The target is the cell wall elongation regulator TseB-like domain-containing protein from Virgibacillus.

Target sequence: MYHDIQTSKTTGFSYTKNKVLHETELQEVDSISRFQGKTEYHVVRGSTKKGEDKFVFVPIDKESEKLTIIDASKMISKKNIMEQWKQQCNNCELVEIIPAMVKDKPLWELTYKDSSGRYIFDYLSIYDGTRYEQFRLKSMFN

Starting nanobody, numbered sequentially along its chain: QVQLVESGGGLVQAGGSLRLSCAASGSIGIILAMGWYRQAPGKQRELVAAILPSGRTLYADSVKGRFTLSRDNAKNTVYLQMNSLKPEDTAVYYCNVKTDEDYWGQGTQVTVSS

Computed backbone of the complex, before any changes:
């Protein structure tokens, strides 16, 4: 079991929580997740005093960059992404669906294995699920 | 022409650690992924870990939690830290740089004895 890696996945979350509560309209923080791309982000889900649900992308290691704040009501849901994917991919194995930030674009990263054993990475608009980019990686070579 | 220089393999007892490195040089073009594959005798060359275009790192299930892939962009070098090594990790480890083609190092032997 990779216990030490799992423990480190929440490092800095208390700092991030305090930061978004002070610097944004969020009154409550519901969850925090991590996206470790070229820039590390903490992705915060929370709600405002008016009950508006938001996603906030907090760049780590680049303190001068602005936060990216997205109304959850304008996003395609993870459930809809998964349902759309299930209809289009036969004999595929879902690996994960996570919020992502690539080239300053908020996205869903949908990771799965296709029927030929390739890892497929779909980078989908966080708003409507339109594919921005796809990357394929062979798991095996002869 | 792309050149990959690998180092760090060897013989180690089960439970031990090794660190592999791979420095890429030459006319590489746009790098889509960098990482490591491994090949045991009689088997296909299988993915171990790769850094994706997003910058995120993918690990094979068999090595998650034990192996860590990192990159030094200034040196165009990737490192594979291998901890808690098992005899089934025994293989030739190949550095891979993916552009529109796949480029490979010469391979470095990792042998994990019980």
């Amino acid at each position: 079991m990779y216990h030490d890696i799992q423990t480190s996945k929440t490092t800095g979350f208390s700092y991030t929580k305090n930061k978004v509560l002070h610097e944004t309209e969020l009154q409550e923080v519901d969850s925090i997740s991590r996206f470790q791309g070229k820039t590390e982000y903490h992705v915060v889900r929370g709600s405002t005093k008016k009950g508006e649900d938001k996603f906030v992308f907090v760049p780590i290691d680049k303190e001068s960059e602005k936060l990216t704040i997205i109304d959850a009501s304008k996003m395609i849901s993870k459930k809809n992404i998964m349902e759309q994917w299930k209809q289009q991919c036969n004999n595929c194995e879902l690996v994960e669906i996570i919020p992502a930030m690539v080239k300053d674009k908020p996205l869903w990263e949908l990771t799965y294995k296709d029927s030929s054993g390739r890892y497929i990475f779909d980078y989908l608009s966080i708003y409507d699920g339109t594919r921005y980019e796809q990357f394929r990686l062979k798991s095996m070579f002869n | 022409q792309v050149q990959l220089v690998e180092s760090g393999g060897g013989l180690v007892q089960a439970g031990g650690s090794l660190r592999l490195s791979c420095a890429a040089s030459g006319s590489i073009g746009i790098i889509l992924a960098m990482g490591w594959y491994r090949q045991a005798p009689g088997k296909q060359r299988e993915l171990v870990a790769a850094i994706l275009p997003s910058g995120r790192t993918l690990y094979a299930d068999s090595v998650k939690g034990r192996f860590t892939l990192s990159r030094d962009n200034a040196k165009n070098t990737v490192y594979l830290q291998m901890n808690s090594l098992k005899p089934e990790d025994t293989a030739v480890y190949y550095c891979n740089v993916k552009t529109d083609e796949d480029y490979w190092g010469q391979g470095t032997q990792v042998t994990v004895s019980s």

Every structure here, and the effect of every swap, is inferred from computer predictions rather than measured.

What does L32M do in the nanobody's CDR1 loop?

Result: Predicted binding is about the same, so the starting design remains our template, the best design so far. Leu32 only grazes the target's Phe135, while the longer, more flexible methionine rests against the ring. Meanwhile the binder's Leu52 loses its own contact with Phe135, so the swap may just trade one hydrophobic contact for another.

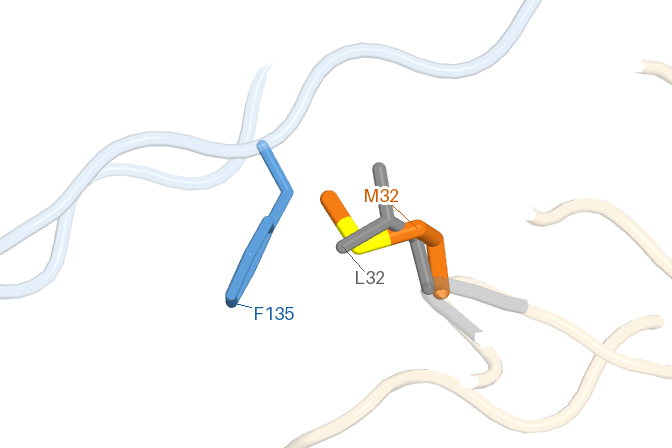
L32M beside the target's Phe135, with the old side chain in gray, the new one in orange and the target in blue. Dashes in these pictures mark polar contacts in a single prediction; the text goes by what most predictions agree on, which may be fewer bonds.

How does D102G, which removes a side chain from CDR3, fare?

Result: The calculation strongly disfavors it. In the template, Asp102 lies against the target's Phe141; with glycine there, the nanobody cannot be placed on the target with confidence. Glycine gives up that contact and frees the backbone, either of which could unsettle the loop.

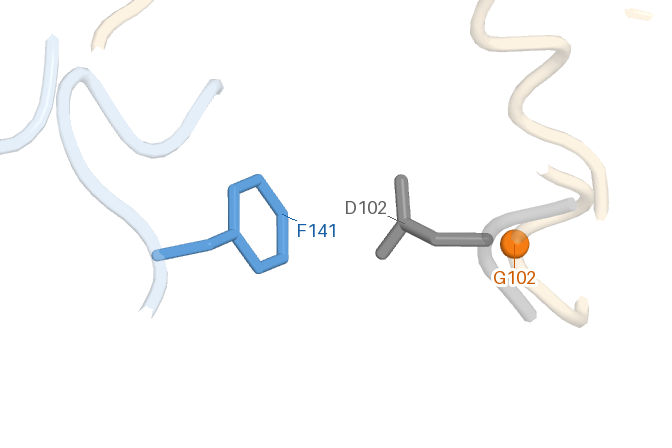
D102G laid onto the template's pose, next to the target's Phe141.

What about L58P, in CDR2?

Result: This variant is predicted to bind worse. Leu58 sits against two target rings, Tyr119 and Phe121, whereas proline only brushes Tyr119 and the nanobody adopts a different pose. Proline has a shorter reach and restricts the backbone, which probably makes it a poor fit for this aromatic patch.

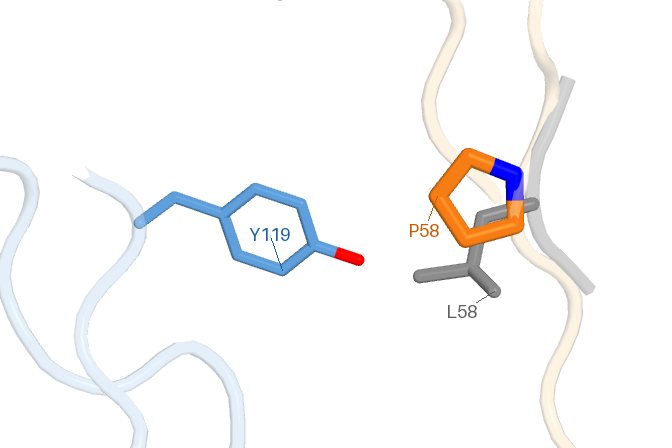
L58P near the target's Tyr119, with the old binder laid onto the new pose.

What happens with S54G, elsewhere in CDR2?

Result: The swap is disfavored by the calculation. Ser54 touches and hydrogen-bonds to the target's Tyr123, and its backbone bonds to that of target Lys38. Gly54 instead makes a backbone hydrogen bond with target Gln36. As the pose shifts, binder Leu32 settles onto Phe135 and binder Arg56 stops packing against target Glu109. The serine hydroxyl may help hold the loop in place.

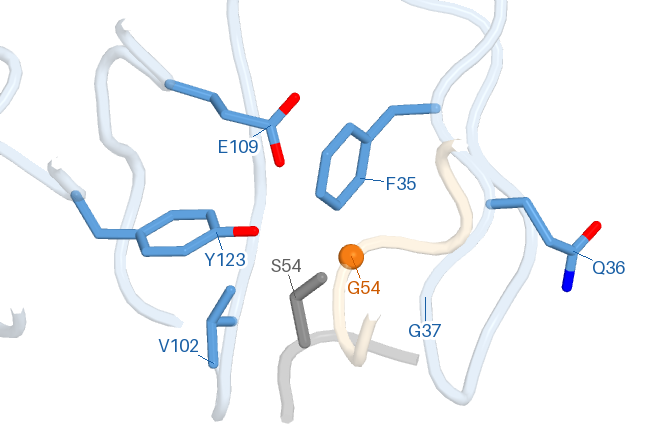
S54G among the target's Phe35, Gln36, Gly37, Val102, Glu109 and Tyr123.

How does CDR3 respond to D102L?

Result: Predicted binding is far worse. Leucine might seem a natural partner for the target's Phe141, which Asp102 touches, yet no reliable complex emerges. With both glycine and leucine disfavored, aspartate's charge or shape may be supporting the loop, although its contact with the target does not establish that.

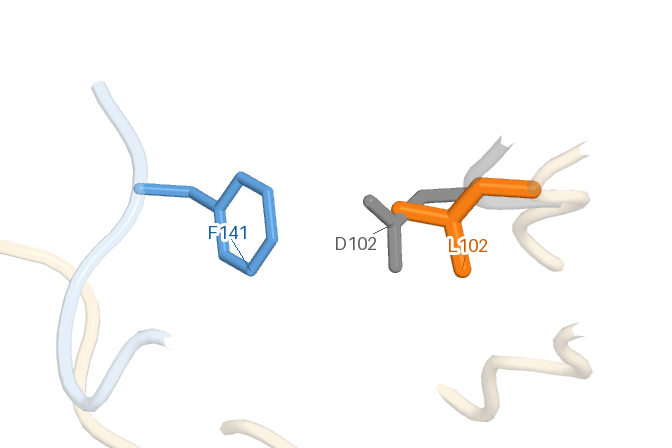
D102L overlaid on the template's pose, beside the target's Phe141.

What comes of A33W, which puts a large ring into CDR1?

Result: The calculation disfavors it. Ala33 contacts the target's Phe135, while tryptophan lies against Leu137 instead. Elsewhere, binder Leu52 comes off Phe135 and binder Asp102 comes off Phe141. The added bulk seems to gain its contact at the expense of the surrounding fit.

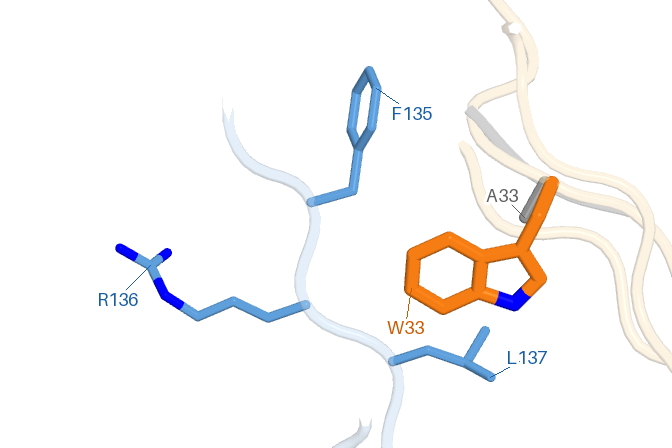
A33W with the target's Phe135, Arg136 and Leu137.

Where does R56F, an exchange of charge for an aromatic ring in CDR2, lead?

Result: The nanobody is predicted to bind worse. Arg56 forms salt bridges with the target's Glu96 and Glu109, hydrogen-bonds to Thr111 and leans on Phe35 and Ile98. Phenylalanine finds contacts with Val95, Glu96, Thr111 and Phe121, but cannot pair with a negative charge.

The pose also shifts, taking binder Pro53 off Phe135 and costing binder Ser54 its hydrogen bonds to Lys38 and Tyr123. Packing alone appears to be a poor substitute for the salt bridges.

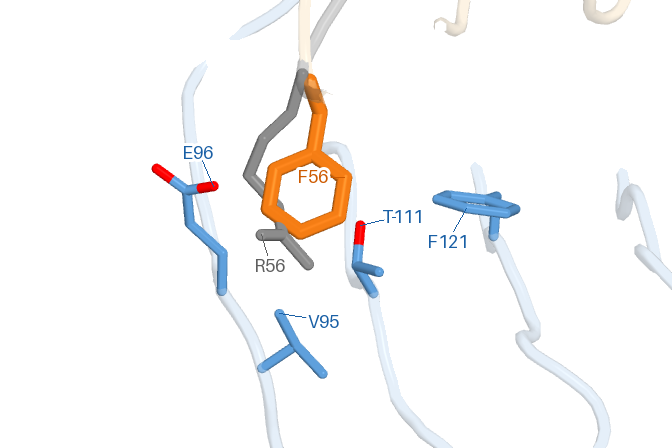
R56F with the target's Val95, Glu96, Thr111 and Phe121, the old binder laid onto the new pose.

What is the effect of A50V, a modest enlargement in CDR2?

Result: It is disfavored by the calculation. Valine presses against the target's Leu137, which Ala50 scarcely reaches, and binder Leu32 gains contact with Phe135. However, the binder's Gln44 moves from target Met140 to Phe141, its Leu52 leaves Phe135, and its Ser54 loses the backbone bond to Lys38. Even a little extra volume here may disturb the wider interface.

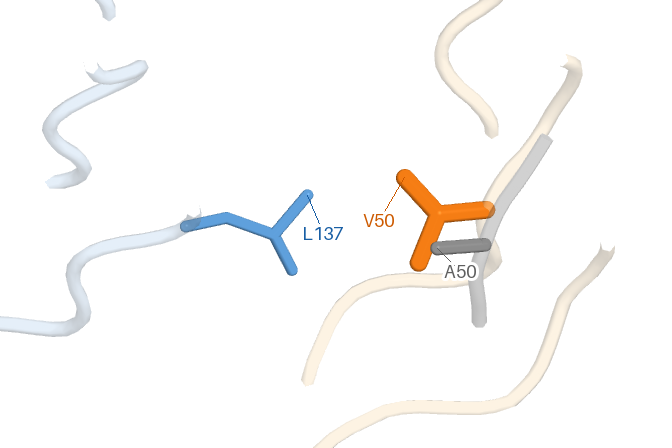
A50V next to the target's Leu137.

How about T57I, which makes a CDR2 side chain more hydrophobic?

Result: This design is predicted to bind better and becomes the template. Neither threonine nor isoleucine keeps a consistent contact with the target, so direct contacts do not explain the gain. The pose does shift, which could reflect an indirect effect on how CDR2 presents its other residues.

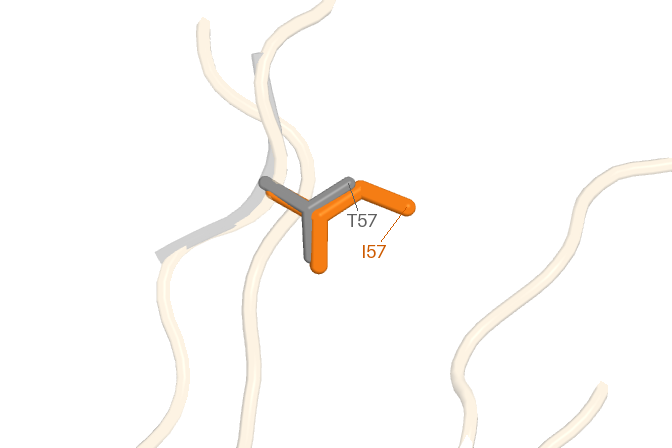
T57I, with no target residue close enough to be drawn.

What does L32T+L52I do, changing CDR1 and CDR2 in one step?

Result: The calculation favors the pair, and both swaps join T57I in the template. Thr32 only skims the target's Phe135, as Leu32 did, and Ile52 keeps leucine's partners, Phe121 and Phe135. The pose shifts again. Both new side chains branch close to the backbone, which might refine the fit, but neither swap can be credited on its own.

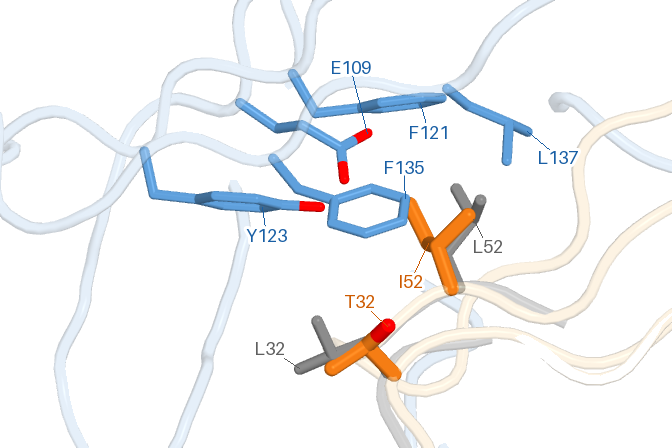
L32T+L52I with the target's Glu109, Phe121, Tyr123, Phe135 and Leu137.

On this template, how does R56I in CDR2 fare?

Result: It is predicted to bind far worse. Arg56 pairs with the target's Glu96 and Glu109, while isoleucine makes only glancing contact with Glu109. Binder Ile52 also loses Phe135. As with phenylalanine, the likely problem is an uncharged side chain facing an acidic patch.

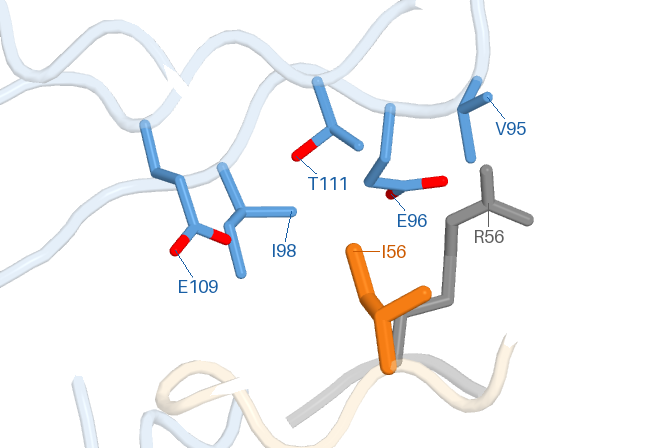
R56I near the target's Val95, Glu96, Ile98, Glu109 and Thr111, with the old binder laid onto the new pose.

What if that swap comes with a longer acid in CDR3, as R56I+D102E?

Result: The combination is strongly disfavored by the calculation. The template has Arg56 on the target's two glutamates and Asp102 on Phe141, but this variant yields no trustworthy pose in which to trace contacts. R56I is already very costly alone, so this step says little about glutamate at position 102.

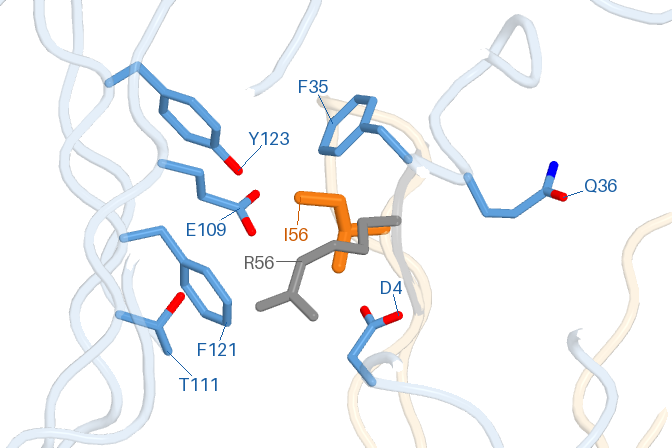
R56I from the double variant, laid onto the template's pose near target residues including Phe35, Glu109, Thr111 and Phe121.

What follows from I52A in CDR2?

Result: Predicted binding is much worse. Ile52 spans the target's Phe121 and Phe135, and with alanine the nanobody's placement becomes uncertain. A lone methyl group is probably too small to cover those two rings.

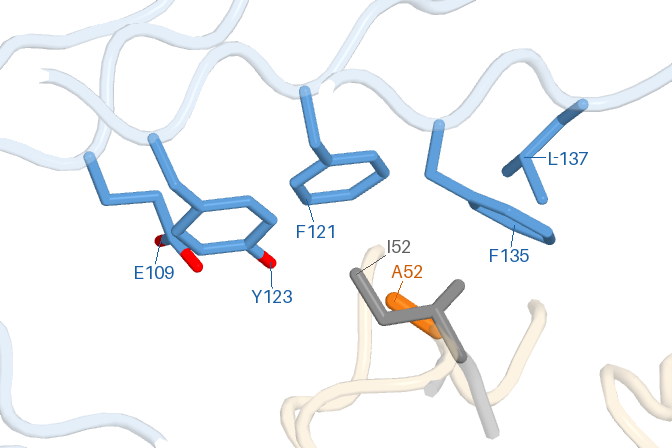
I52A with the target's Glu109, Phe121, Tyr123, Phe135 and Leu137.

How does CDR2 take I52L+Y59H?

Result: The calculation heavily disfavors this step and gives no dependable pose. In the template, Ile52 contacts the target's Phe121 and Phe135, while Tyr59 has no lasting target contact. Earlier templates bind in the predictions with leucine at 52, which casts some suspicion on His59. Those templates also have Leu32 rather than Thr32, however, so the cause stays unresolved.

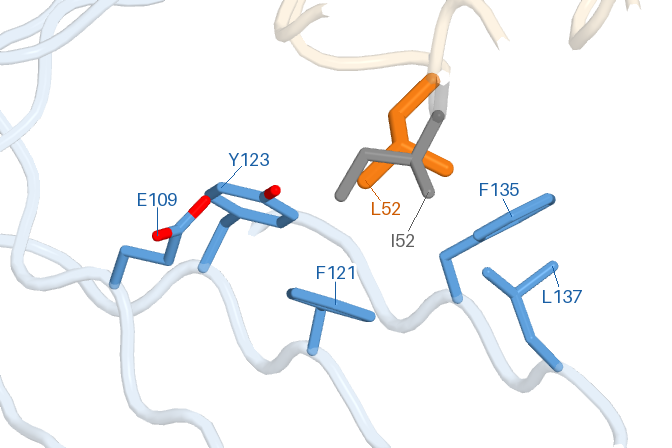
I52L from the double variant, with the target's Glu109, Phe121, Tyr123, Phe135 and Leu137.

What does adding a hydroxyl to CDR1 with A33S do?

Result: The variant is predicted to bind far worse. Ala33 now only lightly touches the target's Phe135 and Leu137. Serine sits more closely against Phe135, and binder Ser54 gains a hydrogen bond to Glu109.

The losses appear in the nanobody's framework: Tyr37 comes off target Phe141, Arg45 loses its backbone hydrogen bond to that residue, and Gln44 trades Met140 for Phe141. Together with the tryptophan result, this suggests that outgrowing alanine here disturbs contacts some distance away.

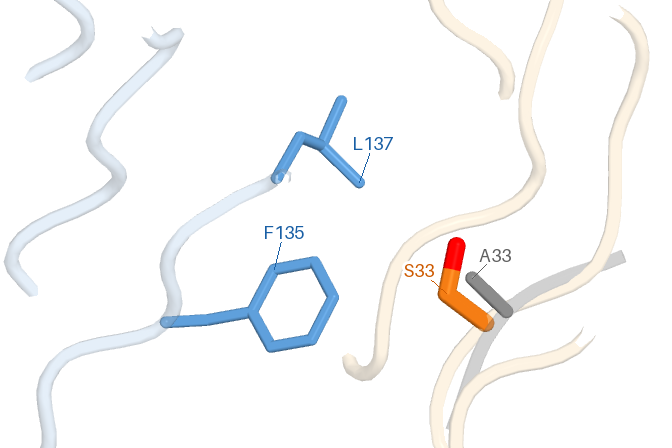
A33S beside the target's Phe135 and Leu137.

And A50Q, which brings a longer, polar side chain to CDR2?

Result: It is disfavored by a wide margin in the calculation. Ala50 just reaches the target's Leu137, whereas the glutamine variant finds no convincing placement. Valine is also disfavored here, so limited room is a plausible common cause, perhaps made worse by putting an amide against a hydrophobic residue.

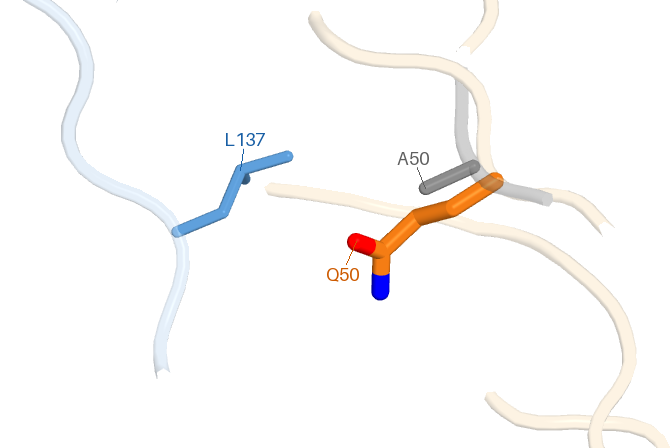
A50Q next to the target's Leu137.

How does R56W, which gives CDR2 a ring that can donate a hydrogen bond, turn out?

Result: The nanobody is predicted to bind far worse. Tryptophan lies against the target's Val95, Thr111 and Phe121 and hydrogen-bonds to Glu96, but arginine's salt bridges to Glu96 and Glu109 are gone.

Other contacts rearrange. Binder Ser54 moves its backbone bond from target Lys38 to Gln36 and meets Phe35, binder Thr32 gains Phe135 as Ile52 loses it, and binder Leu47 leaves Leu137. All three uncharged replacements for Arg56 are disfavored, which points to its positive charge as the feature that matters.

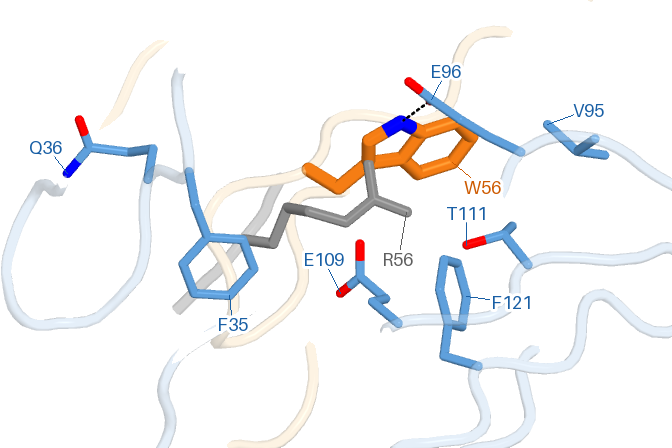
R56W among the target's Phe35, Gln36, Val95, Glu96, Glu109, Thr111 and Phe121.

What happens when L58Y puts an aromatic ring in CDR2?

Result: The design is predicted to bind better and becomes the template. Tyrosine keeps leucine's contacts with the target's Tyr119 and Phe121 and adds Leu137. Binder Ile52 also picks up Tyr123, although binder Leu47 lets go of Tyr119. The broad ring probably covers this hydrophobic patch more fully than leucine does, and far more than proline.

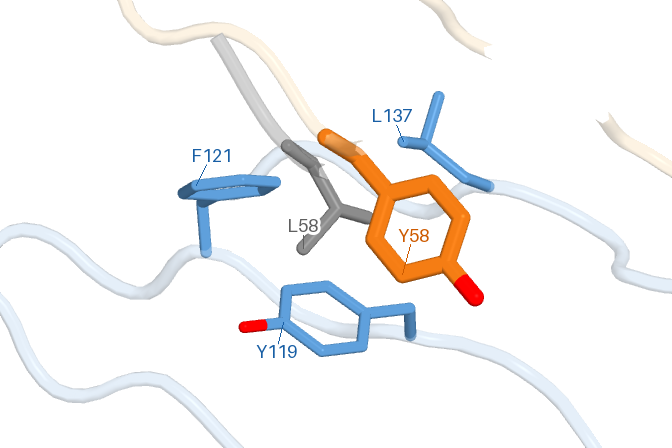
L58Y with the target's Tyr119, Phe121 and Leu137.

That template is the best design overall. It carries L32T+L52I+T57I+L58Y and is predicted to bind far better than the starting nanobody, with a confidently modelled interface.

Final nanobody: QVQLVESGGGLVQAGGSLRLSCAASGSIGIITAMGWYRQAPGKQRELVAAIIPSGRIYYADSVKGRFTLSRDNAKNTVYLQMNSLKPEDTAVYYCNVKTDEDYWGQGTQVTVSS

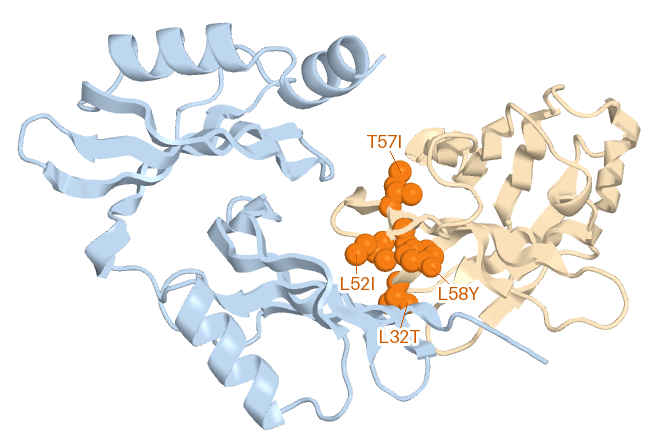
The whole final complex, with the target in pale blue, the binder in pale orange and the side chains that differ from the start as orange spheres.

So what does this target want from a binder? The predictions favor a CDR2 that covers the target's hydrophobic surface of Tyr119, Phe121, Tyr123, Phe135 and Leu137, using a substantial aliphatic side chain at 52, the proline at 53 and a tyrosine ring at 58. They also favor arginine at 56 to pair with target Glu96 and Glu109, and serine at 54 for its hydrogen bonds to target Lys38 and Tyr123. Binder Ile57 is favored without any lasting contact, while Thr32 is supported only in combination with Ile52.

The nanobody's framework carries much of the rest. Its Tyr37, Gln44, Arg45, Glu46, Leu47 and Trp104, together with Asp102 in CDR3, hold the target's end from Leu137 to Asn142 through packing and hydrogen bonds, though no step varies those framework residues.

The predictions argue against uncharged side chains at binder position 56, trimming 52 to alanine or 54 to glycine, proline at 58, and glycine or leucine at 102. At 33 and 50 they prefer alanine to every larger residue tried, even those that gain a local contact.